# Substitutions in a minibinder against a DUF669 domain-containing protein

The target was a DUF669 domain-containing protein from Parcubacteria group bacterium ADurb.Bin216.

Target sequence: MSFLNQNFDDVFEPKSVKEGEYQLRVLDAQTKTSAKTGGEYISAKLEIIGEPEAKDINHVMMLPTQNDDLKKKNSRLSAIANFLKACGLDPASTGNIQELIGCTCWAILIEETDPEYGMQNRIRKFVVGR

Starting binder: MRRRRRLSREAAFKEAEDFIQDEFDKIQKRREAGGESERDKEDDRNFLIALYNAVLDEFEEEEEEEE

Here is the predicted structure of the unmutated complex.
Amino acid sequence: MSFLNQNFDDVFEPKSVKEGEYQLRVLDAQTKTSAKTGGEYISAKLEIIGEPEAKDINHVMMLPTQNDDLKKKNSRLSAIANFLKACGLDPASTGNIQELIGCTCWAILIEETDPEYGMQNRIRKFVVGR
Amino acid sequence: MRRRRRLSREAAFKEAEDFIQDEFDKIQKRREAGGESERDKEDDRNFLIALYNAVLDEFEEEEEEEE
């Protein structure tokens, strides 16, 4: 018997999933600011629905800055808008980043090798228009 | 004629490194103050890689007009 009164026989090591389309749930989302560069970005953490043994995924999207030209500003806003739309939110009326928490979305995932932690997943793109 | 160059790509790497270094320093201070678990360290590393990739992807798009 464990001193924590728990059964450890079913413990598993977190894994990655093969490349493909998966449904994700947003576990956390926040805006962060770099003290060195002054740049702001969104940091989101997502789980893969239906894959309880899979590692969670961090996803980062840069926010536009005052120095961005029109092309860069549009690219950054478009990436954020695609994430919001994939989560069923309207970019024009979303009030704060925490509205993402608990939302689900579909995304294309890939596998990448981390030298220390092995295979991990990364979001290649979100599926929009479903 | 002014064209995009390898200097633009190298500048992108430098900017990404600045973002990473800033966040890496914050993470290291937290670890020294609080003693994080191995899962927390893995999550921090996954986050840093995501940040690095986000910065680089934008610069690679701009460099595509050179050839």

Every structure here was computed, and every statement about binding rests on a prediction rather than a measurement.

## 1. Glu23Leu

Glu23Leu, in the binder's first helix, was predicted to weaken binding. The glutamate had packed against the target's Tyr41 and hydrogen-bonded to it, a bond that leucine's side chain cannot make. The mutant could not be placed reliably, and the starting design remained the baseline.

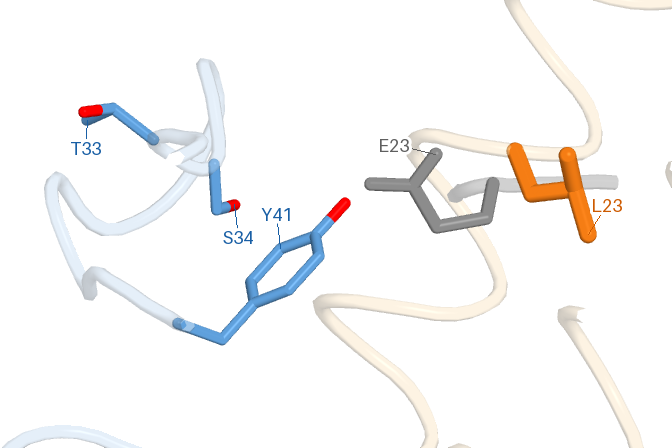
Glu23Leu near target Thr33, Ser34 and Tyr41, with the old side chain gray, the new one orange and target residues blue. In every panel, a dashed line is a polar contact in that particular model; the text goes by what most predictions agree on, which may be fewer bonds.

## 2. Glu38Asp

Glu38Asp, in the second helix, left predicted binding about the same and was not kept. Glu38 had hydrogen-bonded to target Tyr117 while sitting near the like charge of target Glu116. The shorter aspartate made no lasting contact, so losing the bond and easing the repulsion may have offset each other.

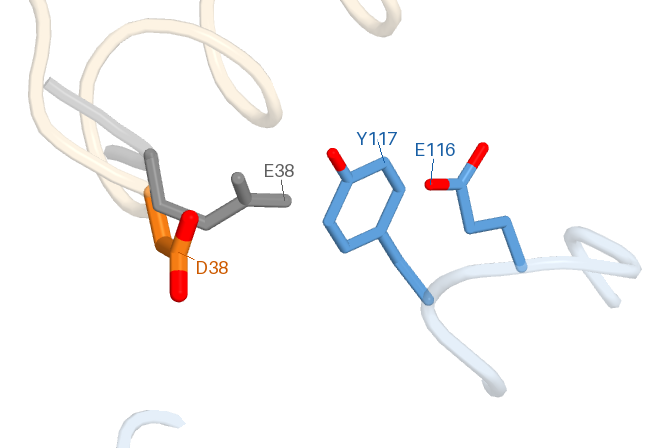
Glu38Asp with target Glu116 and Tyr117.

## 3. Glu23Gln and Glu61Arg

The mutant combining Glu23Gln and Glu61Arg was expected to be a weaker binder. Glutamine preserved the size of Glu23 but removed its charge, while arginine reversed the charge at a second-helix position that only grazed target Ser75. No dependable pose emerged, and neither substitution could be blamed alone.

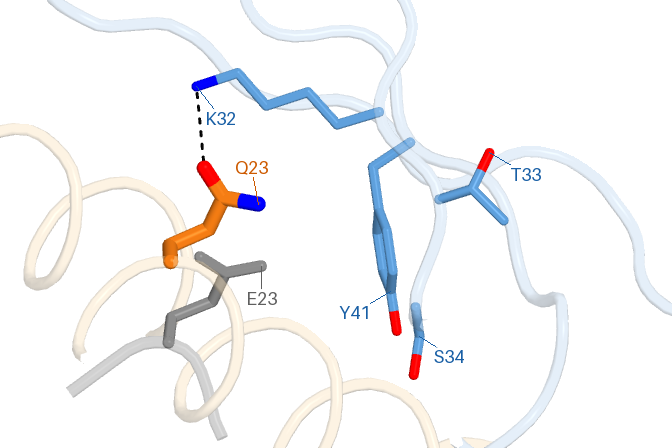
Glu23Gln with target Lys32, Thr33, Ser34 and Tyr41.

## 4. Arg39Lys

With Arg39Lys, the model found binding about as likely as before. This second-helix arginine had only brushed target Pro14, and lysine made no persistent contact, so there was apparently little to lose. The baseline stood.

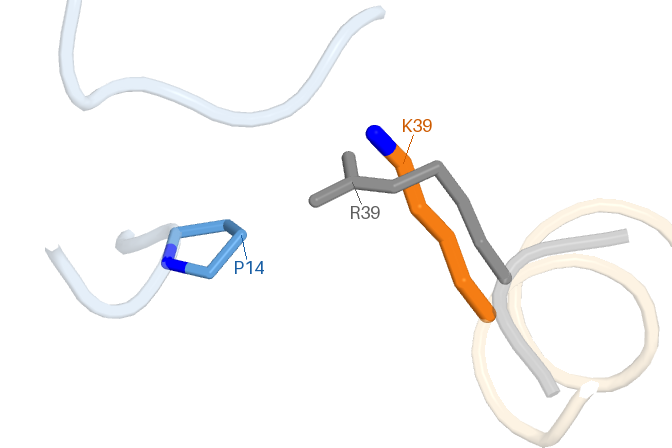
Arg39Lys beside target Pro14.

## 5. Glu23Arg

Glu23Arg was predicted to destabilize the complex greatly. It replaced the acidic partner of target Tyr41 with a long, positive side chain. Repulsion from nearby target Lys32 could explain the larger penalty, although the pose was too uncertain to show it.

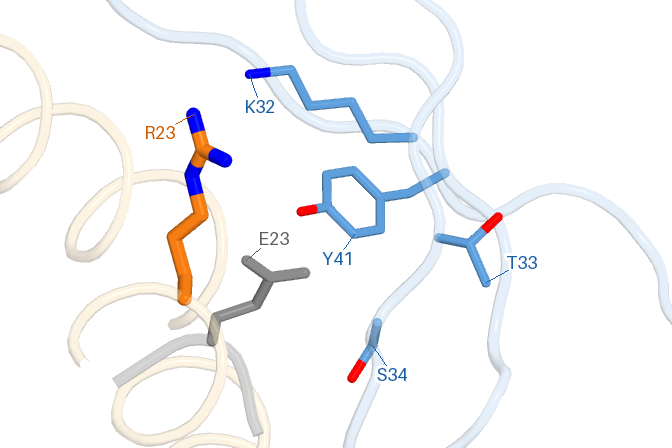
Glu23Arg with target Lys32, Thr33, Ser34 and Tyr41.

## 6. Asp43Gln and Glu61Leu

Together, Asp43Gln and Glu61Leu made little difference to predicted binding, and neither was retained. On the second helix, Gln43 gave up the aspartate's salt bridge to target Lys45 but packed against it, kept the hydrogen bonds to target Asn58 and added one to the backbone of target Asp56. Leu61 found no steady partner, and binder Asn53 slipped off target Arg122. Gains and losses may have balanced.

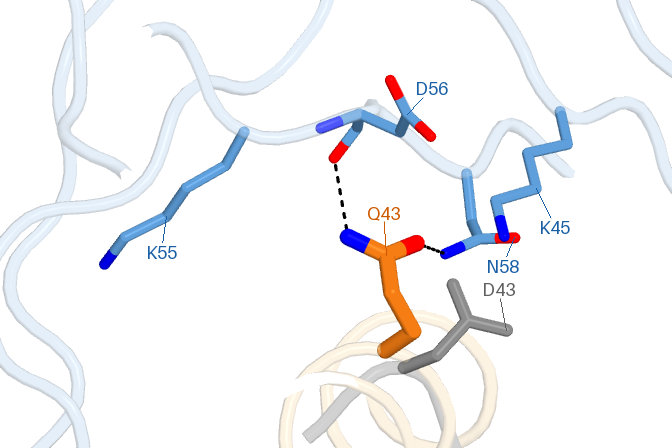
Asp43Gln with target Lys45, Lys55, Asp56 and Asn58.

## 7. Glu23Met

Glu23Met made binding less likely, by the model, and gave no trustworthy pose. Methionine is flexible enough that it might have packed on target Tyr41, but it lacks a carboxylate. Every replacement so far at this position had removed the negative charge, suggesting that the charge mattered.

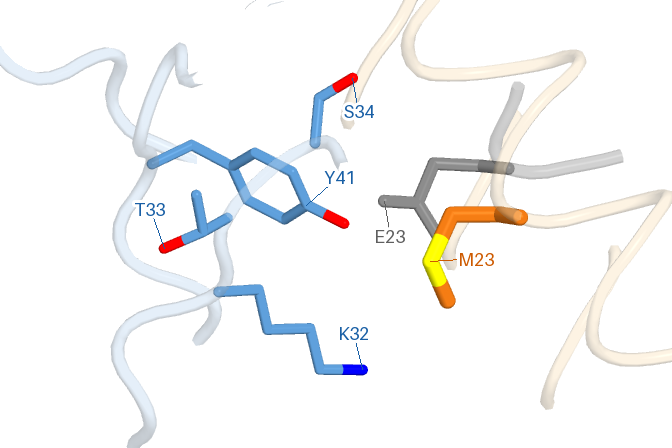
Glu23Met with target Lys32, Thr33, Ser34 and Tyr41.

## 8. Glu23Met and Ala50Ile

Pairing Glu23Met with Ala50Ile was also predicted to weaken binding. Ala50, on the second helix, had fitted against target Asn58 and Val60, where a branched side chain might be crowded. However, the pose was again uncertain and Glu23Met alone had fared similarly, so this said little about isoleucine.

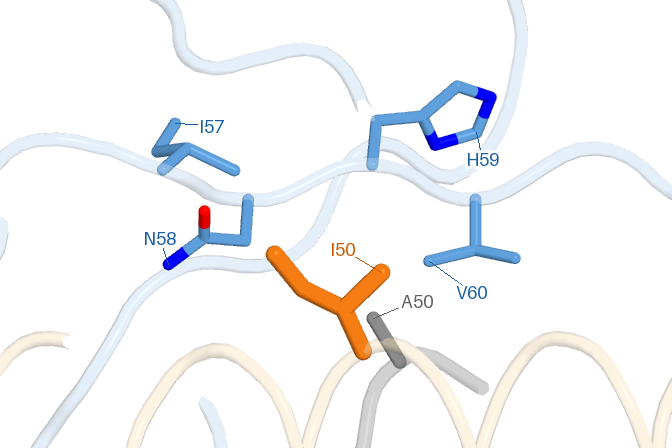
Ala50Ile, with the mutant overlaid on the earlier pose, near target Ile57, Asn58, His59 and Val60.

## 9. Glu42Phe

Glu42Phe was expected to bind about as well as the baseline, which stayed in place. The second-helix glutamate had formed a salt bridge with target Lys55 and packed on target Tyr117. Phenylalanine instead lay against the target's Lys55 and Gln120, and that packing seemed to compensate.

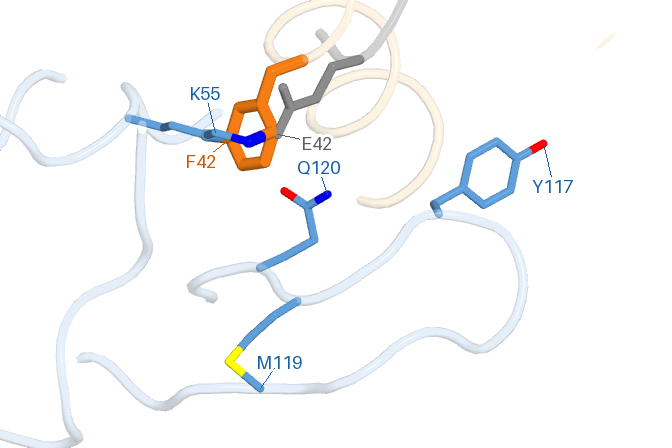
Glu42Phe with target Lys55, Tyr117, Met119 and Gln120.

## 10. Ile49Arg

Ile49Arg was predicted to strengthen binding and became the baseline. Isoleucine, midway along the second helix, had scarcely reached target Asp114. Arginine packed against it and formed a salt bridge, probably helping by giving this acidic residue a polar partner.

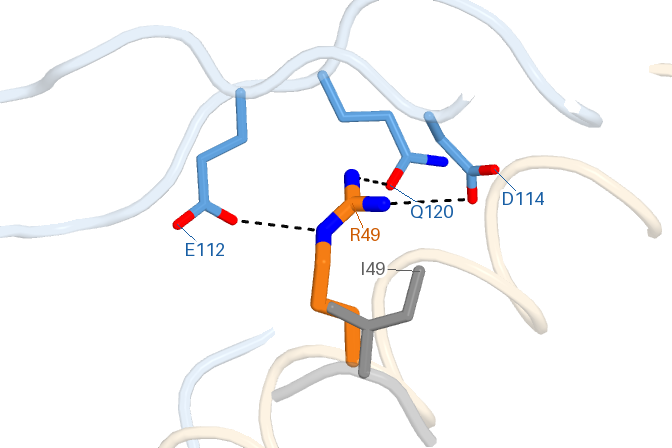
Ile49Arg with target Glu112, Asp114 and Gln120.

## 11. Arg49Asn

Arg49Asn was expected to be a stronger binder still, and was carried forward. The salt bridge gave way to hydrogen bonds with the target's Asp114 and Gln120, while binder Asp18 stopped packing on target Lys36. Positive charge was thus dispensable here, and a compact amide reaching both partners appeared to fit better.

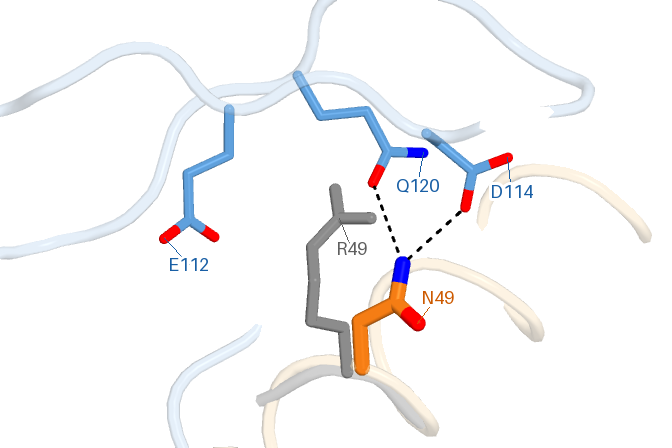
Arg49Asn with target Glu112, Asp114 and Gln120.

## 12. Phe19Met

Phe19Met had no clear effect on the predicted stability of the complex and was not adopted. From the first helix, the ring had covered the target's Ser34, Thr37, Gly39, Tyr41 and Met62. Methionine lost Thr37 and Gly39 but held the rest, which seemed sufficient in this baseline, and binder Asp18 packed on target Lys36 again.

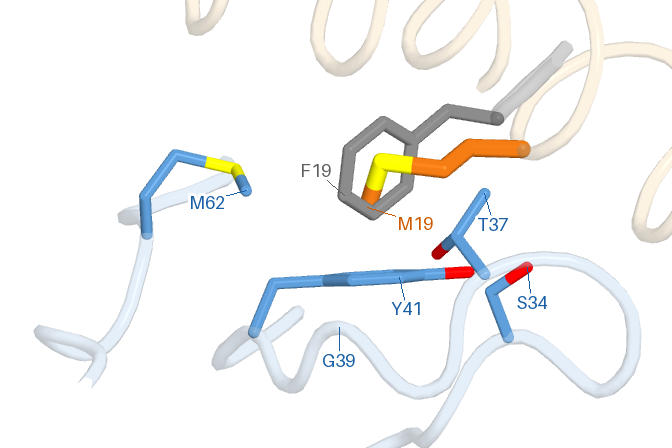
Phe19Met with target Ser34, Thr37, Gly39, Tyr41 and Met62.

## 13. Leu51Met and Glu61Lys

The mutant carrying Leu51Met and Glu61Lys was predicted to stabilize the complex greatly and became the baseline. Local contacts did not explain this: Met51, on the second helix, packed on target Tyr41 and Val60 as leucine had, and Lys61 hydrogen-bonded to target Ser75 as Glu61 had by then.

The visible changes lay on the first helix. Binder Phe19 left target Thr37 and Gly39, and binder Glu23 lost its hydrogen bond to target Tyr41. Binder Asp18 gained packing and a salt bridge with target Lys36, though binder Lys14 also approached that positive charge.

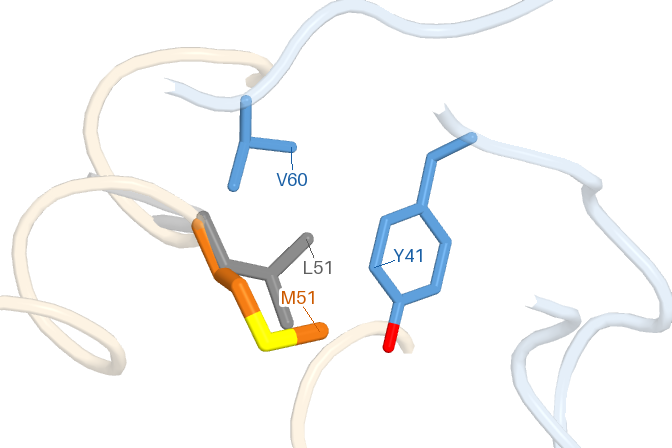
Leu51Met against target Tyr41 and Val60.

## 14. Met51Leu

Reverting with Met51Leu, while keeping Lys61, made binding far less likely, by the model. Leucine touched the same target residues, Tyr41 and Val60, but binder Phe19 returned to target Thr37 and Gly39, losing its packing on target Val60 and the hydrogen bond from its own backbone to target Ser34. This isolated Met51 as important, and it stayed. Its unbranched chain may have let the neighboring ring settle more favorably.

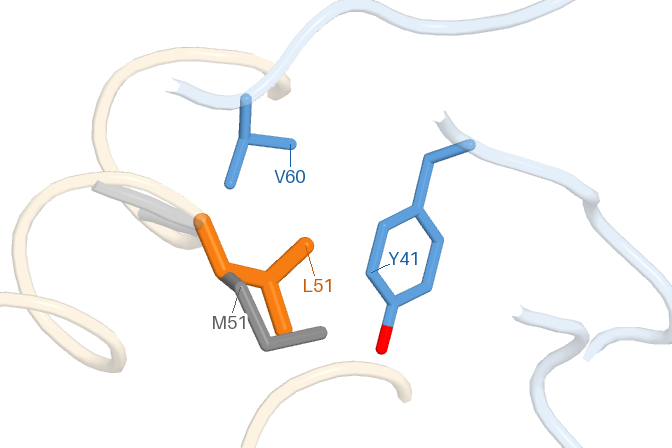
Met51Leu against target Tyr41 and Val60.

## 15. Phe19Met

Tried on the baseline containing Met51 and Lys61, Phe19Met was expected to be a much weaker binder. Met19 touched target Thr37 but lacked both the Val60 contact and the backbone hydrogen bond to Ser34, and binder Asp18 lost its salt bridge with target Lys36. The earlier tolerance had not carried over, suggesting that the newer arrangement depended on the ring.

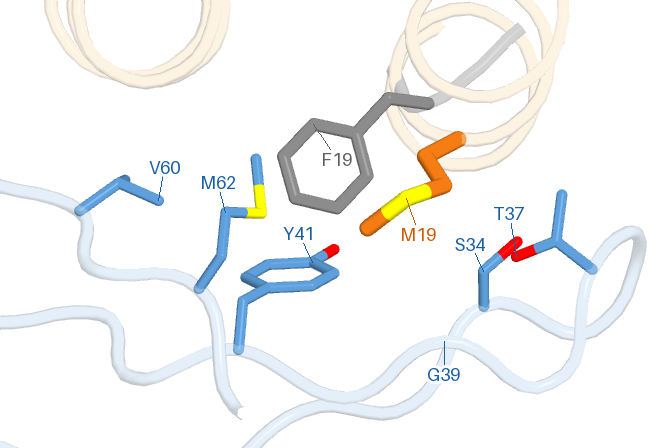
Phe19Met with target Ser34, Thr37, Gly39, Tyr41, Val60 and Met62.

## 16. Asp22Glu and Asn49Arg

Asp22Glu with Asn49Arg was predicted to weaken binding sharply. On the first helix, the longer Glu22 kept its hold on target Ala35 and added hydrogen bonds to target Ser34 and the Lys36 backbone. Arg49 traded the hydrogen bonds to target Asp114 and Gln120 for a salt bridge with Asp114. Binder Phe19 again lost its backbone hydrogen bond and its packing on target Val60. Arginine had already proved less favorable than asparagine, but the penalty could not be divided between the substitutions.

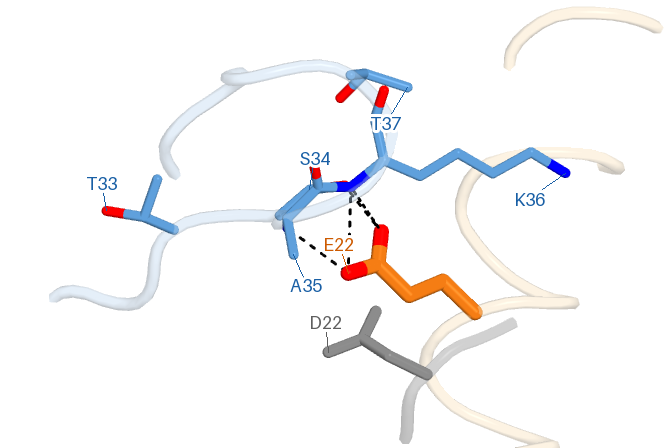
Asp22Glu with target Thr33, Ser34, Ala35, Lys36 and Thr37.

## 17. Phe47Lys and Met51Leu

By the model, Phe47Lys together with Met51Leu was much less likely to bind. Phe47, on the second helix, had packed on the target's Tyr41, Asn58 and Val60. Lysine retained only Asn58 and brought a positive charge near target Lys32. Leu51 kept its local contacts, but that reversion alone had carried a large penalty, so the lysine's own cost remained unclear.

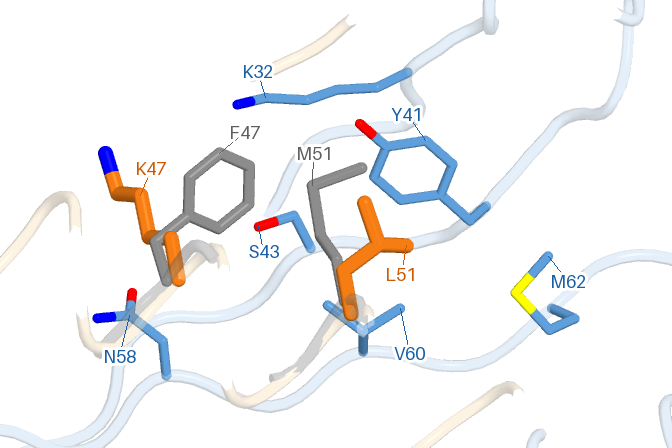
Phe47Lys and Met51Leu with target Lys32, Tyr41, Ser43, Asn58, Val60 and Met62.

## 18. Phe19Met and Asn46Ser

Combining Phe19Met and Asn46Ser was predicted to destabilize the complex severely. Met19 repeated its earlier losses at target Ser34 and Val60. The short Ser46, on the second helix, still hydrogen-bonded to target Asn58 but no longer reached that residue's backbone or target Gln120. Phe19Met alone could have accounted for a drop this large.

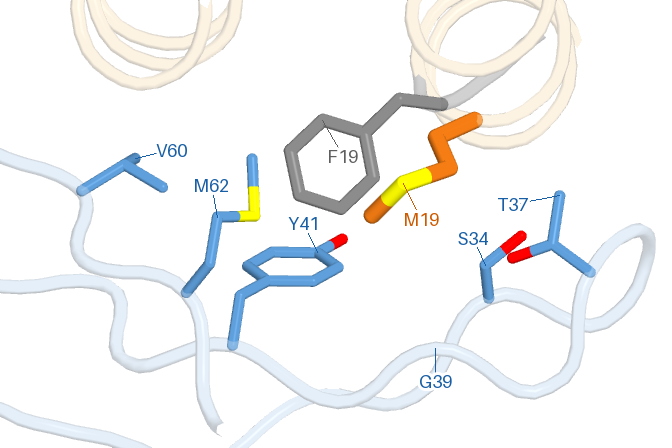
Phe19Met with target Ser34, Thr37, Gly39, Tyr41, Val60 and Met62.

## 19. Glu42Arg and Phe47Gln

The mutant with Glu42Arg and Phe47Gln was expected to be a weaker binder. Arg42 swapped the salt bridge with target Lys55 for one with target Glu13. Gln47 hydrogen-bonded to target Ser43 and Asn58 but abandoned target Tyr41 and Val60. Elsewhere, binder Glu23 lost a salt bridge with target Lys32, and binder Asp43 its hydrogen bonds to target Asn58. Lost aromatic packing was a plausible cause, though neither substitution was tested alone.

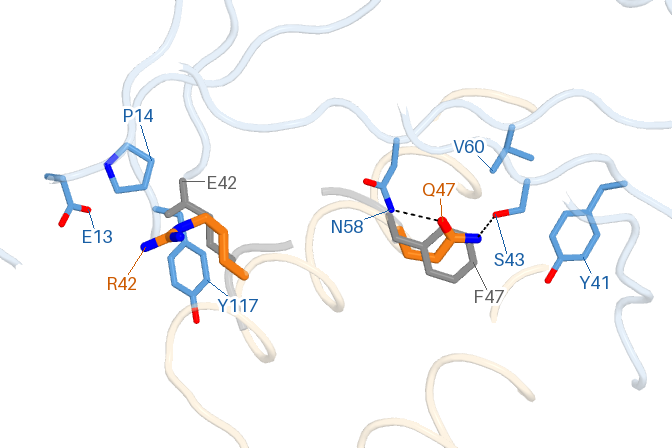
Phe47Gln and Glu42Arg with target Glu13, Pro14, Tyr41, Ser43, Asn58, Val60 and Tyr117.

## What the predictions favored

The best design was mutant 13, which differed from the start by Ile49Asn, Leu51Met and Glu61Lys. It had a confidently modelled interface and was expected to be a far stronger binder.

Final binder: MRRRRRLSREAAFKEAEDFIQDEFDKIQKRREAGGESERDKEDDRNFLNAMYNAVLDEFEKEEEEEE

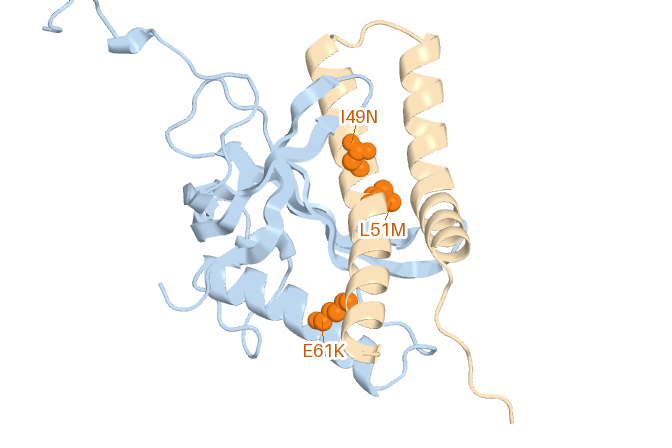
The final complex, with the target pale blue, the binder pale orange and side chains that differ from the start as orange spheres.

The predictions favored a nonpolar core over the target's Tyr41, Val60 and Met62. Methionine at binder position 51 and phenylalanine at 19 had the clearest support, and seemed to work together. Binder Phe47, Ala50, Ala54 and Val55 completed the patch, though none was varied alone.

Around that core, they favored an acid at binder position 23, which finally paired with target Lys32, and a compact amide at 49 for target Asp114 and Gln120. Binder Asp43 and Asn46 hydrogen-bonded to target Asn58, and binder Asp18, Glu58 and Glu62 met target Lys36, Arg76 and Lys72, respectively. Binder positions 38, 39 and 42 tolerated the single substitutions tried, while the separate value of Lys61 was never established.

The predictions argued against removing or reversing the charge of binder Glu23, restoring Leu51, or replacing Phe19 with methionine once Met51 was present. More tentatively, they disfavored polar or charged replacements for Phe47.